Engineer: The target is a chromosomal replication initiator DnaA C-terminal domain-containing protein from Tianweitania sediminis. The site mixes nonpolar helical surface with acidic side chains and arginine-bearing loops. How does a 70-residue minibinder cover the greasy parts while accommodating both kinds of charge?

The target sequence is: MSQPAPPPAPVEVDAPPATRLPDRPKVTPIRTPAMATRQMIAEVAELYGCTFSEVVSDKRQRNIVDARHAAIRAVRTANPHMSLPEIGRIFNRDHSTIFHSLKQPVRAPRRRS

The starting binder is: SEEEQERLKRRYWRRFQRYRRRMRREARTPAARVAAVLGVAYFIQAMRSGDPRSLADTPQGRALLEALEQ

Folding the sequences together gives this model.
């Protein structure tokens, strides 16, 4: 039995400013370790121009693959005691894939150049 | 209190989103952009702890905290 994951609450840079500008961006409260990890992956993915769902998918587009490696590294960094199989379950991948991913350098997100 | 903690968390989330937008525009070197990516891990871990000031527990988190507080 799996529960639907709550969507991340990203803040868009180019959102229209004039008609509905609250001082507070929409932010999902982080109340559990699982919510923190999911939010971390979503925030990393956004820097690469993709989504949580794309990162944990089988998609092989370059920006998604780069985000996946970066997100795996971020989760490992923030949770040094979390096992590679546990990380694998989050990313729908074998622990051996996680191990291999952690040997790769984190590639910088693309910019206009 | 819990209400004060929630207000603090919302304040730091707003600052973090502004920081991320700034880094996407201004971080021109690959190293700076990787640092911004990994700062996500430190920030989220601190938000999980309930106090964003726990960023100060590591040198990388402390640098991020300084950037968030201007």
């Amino acid at each position: 039995m799996s529960q639907p994951a709550p969507p991340p609450a990203p803040v868009e840079v180019d959102a229209p400013p004039a008609t509905r500008l609250p001082d507070r961006p929409k932010v999902t409260p982080i109340r559990t370790p699982a919510m923190a990890t999911r939010q971390m992956i979503a925030e990393v993915a956004e820097l690469y121009g993709c989504t949580f769902s794309e990162v944990v998918s089988d998609k092989r587009q370059r920006n998604i693959v780069d985000a996946r490696h970066a997100a795996i590294r971020a989760v490992r960094t923030a949770n040094p005691h979390m096992s590679l199989p546990e990380i694998g379950r989050i990313f729908n991948r074998d622990h051996s894939t996680i191990f291999h991913s952690l040997k790769q350098p984190v590639r910088a997100p693309r910019r206009r150049s | 209190s819990e209400e004060e903690q929630e207000r603090l968390k919302r304040r730091y989330w707003r600052r973090f989103q502004r920081y991320r937008r700034r880094m996407r525009r201004e971080a021109r070197t690959p190293a700076a952009r990787v640092a911004a990516v990994l700062g996500v891990a430190y920030f989220i871990q601190a938000m999980r702890s309930g106090d964003p000031r726990s960023l100060a527990d590591t040198p990388q988190g402390r640098a991020l905290l300084e950037a968030l507080e201007q």

Analyst: The complexes here are computed models, so every structure and binding outcome is a prediction rather than a measurement. Initially, the binder's second helix lays V37, V40, A41 and I44 against a patch around the target's M40 and V44, while its first helix faces the target's E43 and E46. Each design is compared with the reference, the best binder so far.

Engineer: What does M23E do in the binder's first helix?

Analyst: It is predicted to destabilize the complex. M23 has no persistent contact with the target, yet with glutamate the model finds no reliable binding arrangement. No lost contact explains this, though methionine may support the binder's own fold.

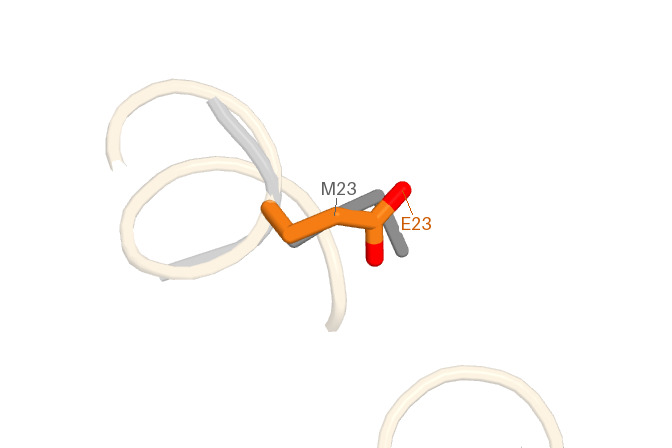
M23E is laid onto the earlier pose with no target residue near enough to draw; close-ups show the old side chain gray, the new one orange and target residues blue. Only one of the repeated predictions is pictured each time, with dashes for its possible hydrogen bonds; the text follows the consensus of the predictions, so the two can differ.

Engineer: And R20K, in the same helix?

Analyst: That is expected to enhance affinity greatly, and it becomes the reference. Like arginine, lysine forms salt bridges with the target's E43 and E46 and rests against L47, but it also packs against E43. The binder shifts, bringing its F16 onto E43. Its R33 trades a backbone hydrogen bond at the target's P109 for one at L47 and leaves the like-charged R111. The shorter cation may allow better seating overall.

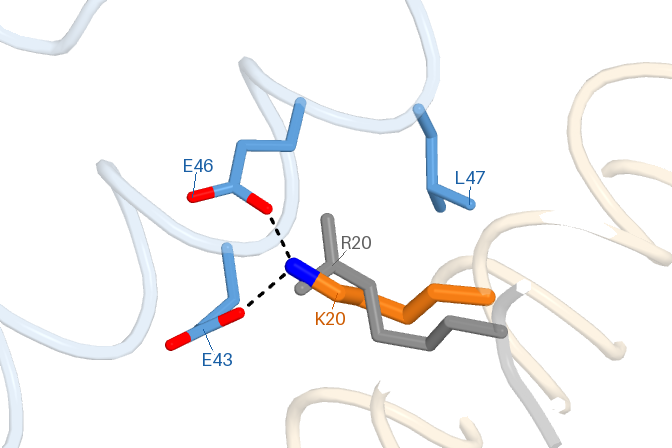
R20K is shown with target residues E43, E46 and L47.

Engineer: With K20 in place, how does A36L fare in the second helix?

Analyst: It is a poorer predicted binder. Alanine only grazes the target's L47, whereas leucine packs against it. However, the binder's F16 and K20 lose their packing on E43, and its R33 loses the hydrogen bond to L47. The added bulk seems to disturb more useful contacts than it supplies.

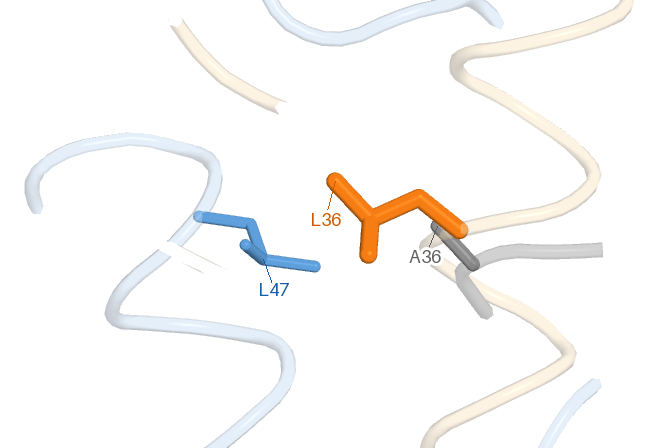
A36L is shown beside the target's L47.

Engineer: What about A41K, further along that helix?

Analyst: By the model, it is far less likely to bind. Alanine sits against the target's M40, and with lysine no credible pose emerges. A long, charged side chain probably cannot fit this close, nonpolar spot.

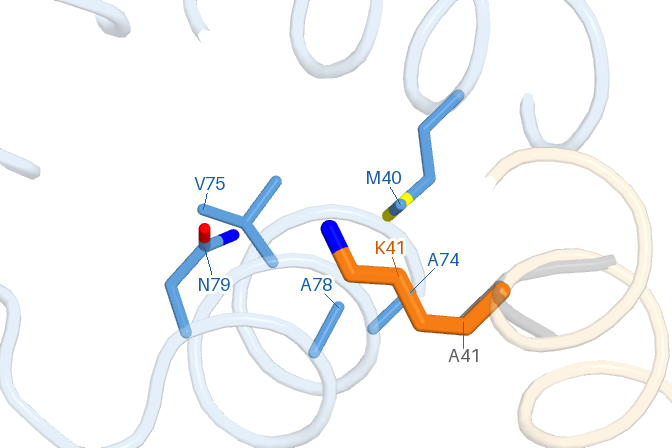
A41K is laid onto the earlier pose, with target residues M40, A74, V75, A78 and N79.

Engineer: What happens with K20L?

Analyst: Predicted affinity falls sharply. Leucine still packs against the target's E43 and L47, but cannot form lysine's salt bridges to E43 and E46. The binder shifts, and although its R24 now pairs with E46, its F16 and R33 give up contacts gained with lysine. Nonpolar contact alone appears insufficient here.

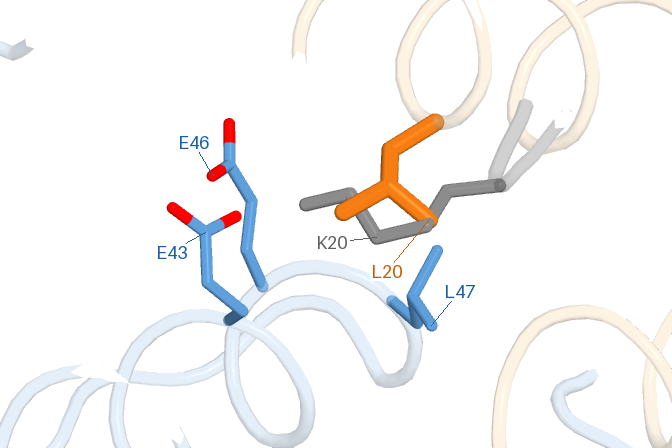
K20L is shown with target residues E43, E46 and L47.

Engineer: How about V34E, early in the second helix?

Analyst: It is predicted to stabilize the complex, so the reference now carries K20 and E34. Valine packs against the target's V106; glutamate keeps that contact and adds a salt bridge to R73. The binder's A41 also picks up the target's A74. Glutamate plausibly suits this spot because its methylene groups cover nonpolar surface while its tip reaches a positive partner.

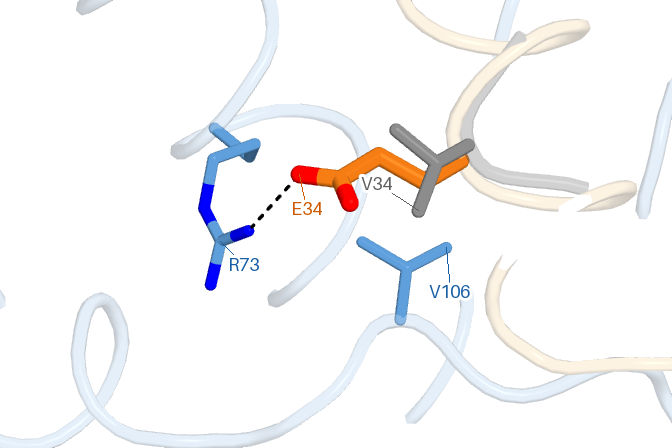
V34E is shown with the target's R73 and V106.

Engineer: On that reference, what does A41E do?

Analyst: It is expected to reduce affinity severely. Glutamate retains alanine's contacts with the target's M40 and A74 and reaches T77, but the binder moves, breaking the bridge between its E34 and the target's R73. Both charges fare badly at position 41, suggesting a need for something small and neutral, though these substitutions cannot separate size from charge.

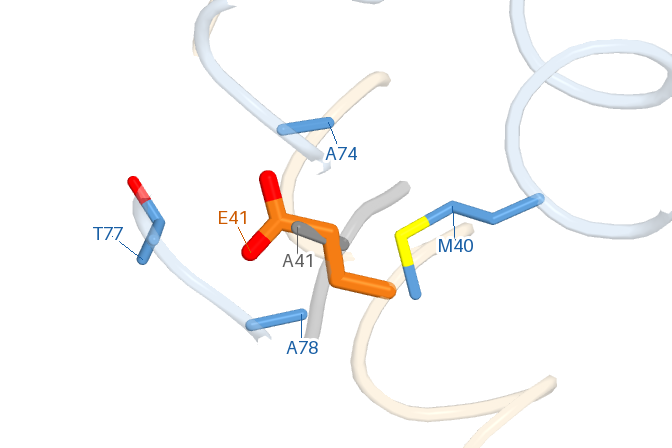
A41E is shown among target residues M40, A74, T77 and A78.

Engineer: And R33M, near the start of that helix?

Analyst: Predicted binding is essentially unchanged, and the reference stays. Arginine donates a hydrogen bond to the backbone of the target's L47 and lies along Y48 and the loop from V106 to P109. Methionine loses the bond but keeps that packing and touches L47. A long side chain covering this surface may matter more than its charge.

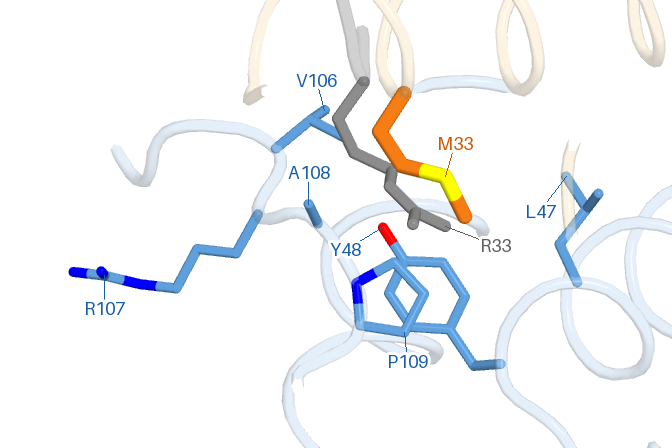
R33M is shown with target residues L47, Y48 and V106 through P109.

Engineer: Back in the first helix, what comes of Q17D?

Analyst: The design is about as likely to bind, by the model, and is not carried forward. Glutamine's hydrogen bond to the target's E43 gives way to a salt bridge between aspartate and the target's R24. One polar contact may simply compensate for the other.

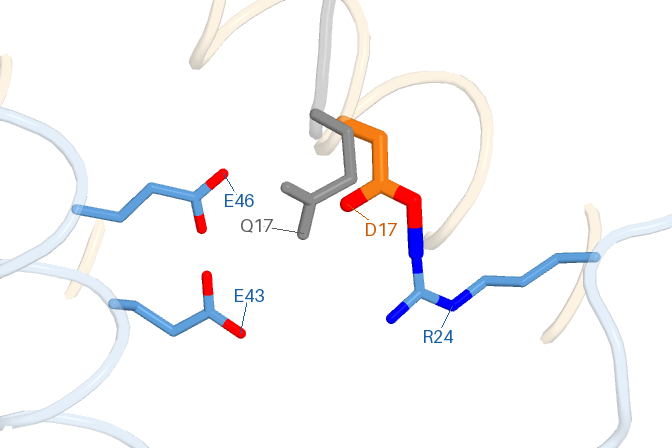
Q17D is shown with the target's R24, E43 and E46.

Engineer: How does L38I compare, in the second helix?

Analyst: It is an equivalent predicted binder, so leucine stays. Both isomers pack against the target's T77. Nearby, the binder's V37 gains the target's A74 while its V40 loses M40. Either nonpolar shape appears adequate.

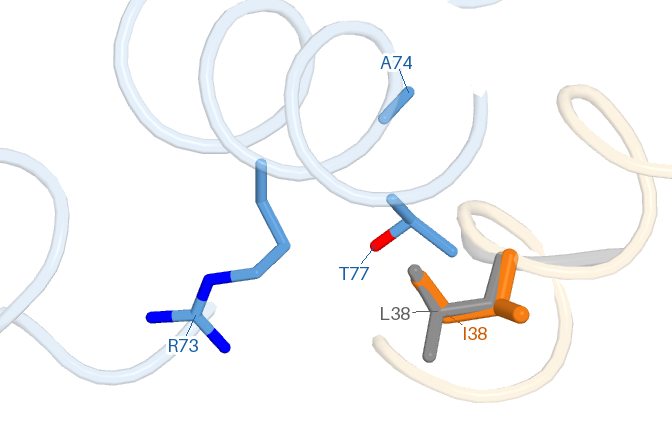
L38I is shown with target residues R73, A74 and T77.

Engineer: And L38E at the same position?

Analyst: That is predicted to destabilize the complex. Glutamate does not maintain leucine's contact with the target's T77. The binder's E34 also loses its bridge to R73, and its V37 and V40 lose some packing. Together with isoleucine, this suggests that position 38 needs nonpolar character, even with a target arginine nearby.

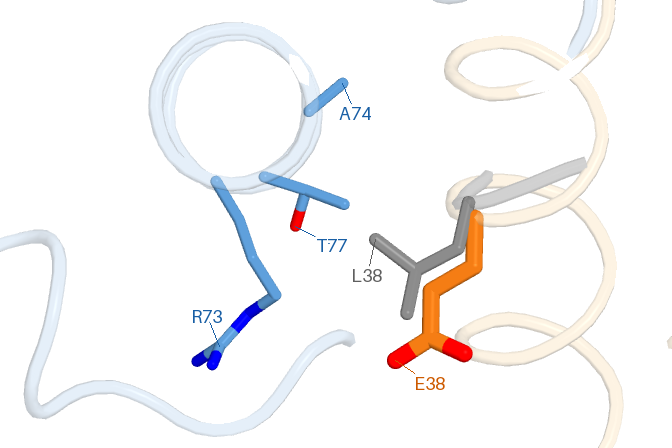
L38E is shown with target residues R73, A74 and T77.

Engineer: What does E6R do, near the binder's amino terminus?

Analyst: Expected affinity stays about level, and the substitution is not kept. Glutamate merely brushes the target's V27, and arginine finds no lasting partner. The position is probably too peripheral for a charge reversal to matter.

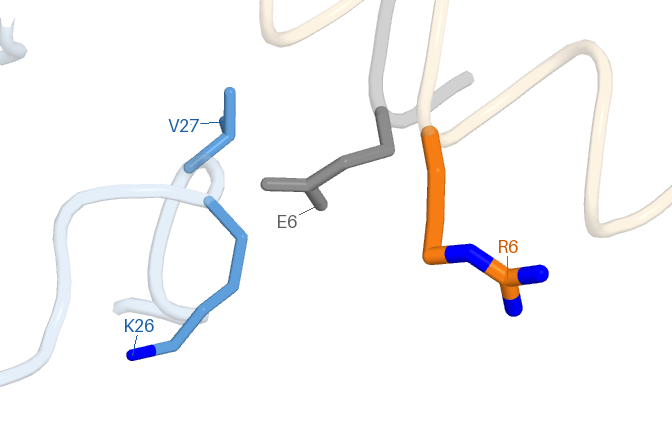
E6R is shown with the target's K26 and V27.

Engineer: What about A27Q, in the loop between the binder's first two helices?

Analyst: It is less likely to bind, by the model. Alanine has only a glancing contact with the target's A108, and glutamine makes no stable one. Elsewhere, the binder's R33 loses its hydrogen bond to L47 and its packing on P109, and its V37 leaves V44. The larger residue may alter how the loop presents the second helix.

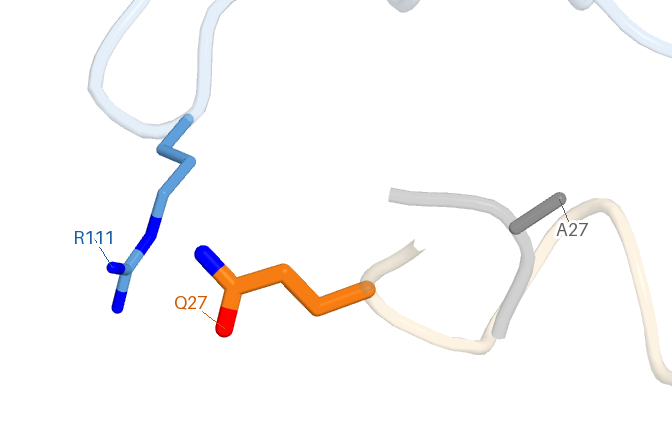
A27Q is shown with the target's R111, the old binder laid onto the new pose.

Engineer: How does M23L fare in the first helix?

Analyst: It is a much poorer predicted binder. Methionine and leucine both only skim the target's L47. The binder's K20 and R24 gain hydrogen bonds to the target backbone, while its E34 loses the bridge to R73. These contacts do not readily explain so large a drop. Since glutamate also does poorly here, methionine's flexible, unbranched shape may help position the helices.

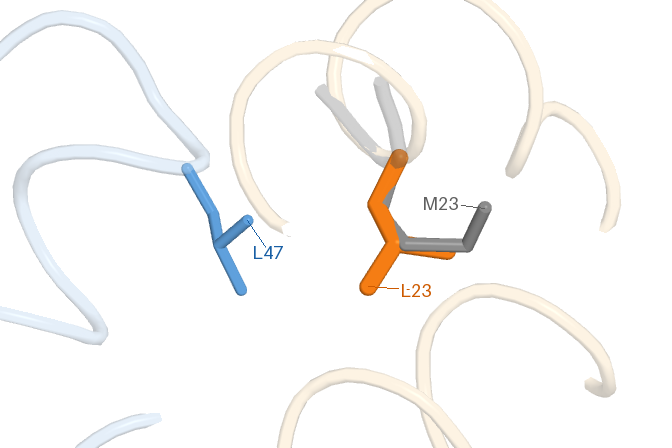
M23L is shown with the target's L47, the old binder laid onto the new pose.

Engineer: What is the effect of V37N, in the second helix?

Analyst: It is predicted to destabilize the complex greatly. Valine nestles against the target's V44 and A70, while the asparagine design has no dependable pose. The residues are similar in size, so the likely cost is burying a polar amide among nonpolar groups.

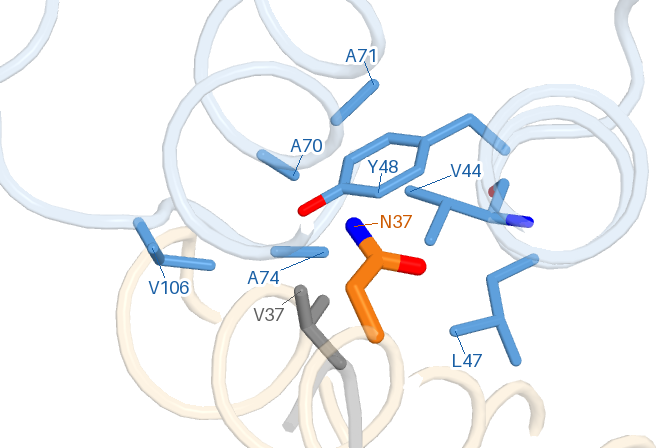
V37N is laid onto the earlier pose, among target residues including V44, L47, Y48 and A70.

Engineer: And Q17R, in the first helix?

Analyst: Predicted affinity hardly moves, so glutamine stays. Arginine gives up the hydrogen bond to the target's E43 and lies against its K26 instead. With amide, acid and base all comparable, position 17 seems tolerant of varied polar residues.

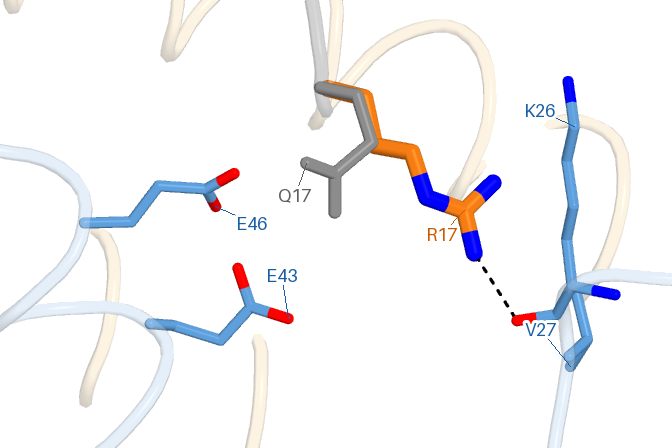
Q17R is shown with target residues K26, V27, E43 and E46.

Engineer: Which design is best overall?

Analyst: The one carrying R20K and V34E. It is a far better predicted binder than the start, and the model is confident in its interface.

Its sequence is: SEEEQERLKRRYWRRFQRYKRRMRREARTPAAREAAVLGVAYFIQAMRSGDPRSLADTPQGRALLEALEQ

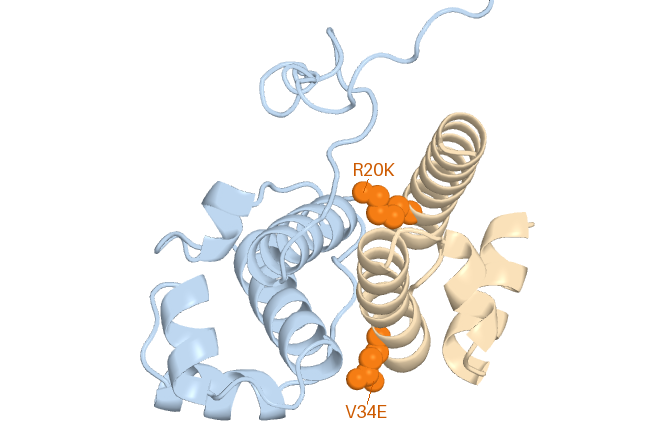
The whole final complex has the target in pale blue, the binder in pale orange and the side chains that differ from the start as orange spheres.

Engineer: So what does this target want from a binder?

Analyst: The predictions favor a snug nonpolar core with matched charges beside it. On the binder, that means valine at 37 against the target's V44 and A70, alanine at 41 against M40 and A74, and leucine or isoleucine at 38 against T77. The binder's V40 and I44 extend that core, though neither is varied here.

Around it, the model prefers lysine at binder position 20, facing the target's E43 and E46, and glutamate at 34, facing R73. Position 33 accepts arginine or methionine along the target's loop, while 6 and 17 tolerate the changes tried.

The predictions argue against charge at binder positions 38 and 41, a polar amide at 37, losing the positive charge at 20, and extra bulk at 27 or 36. They also favor keeping the binder's M23, which appears to matter despite making so little contact with the target.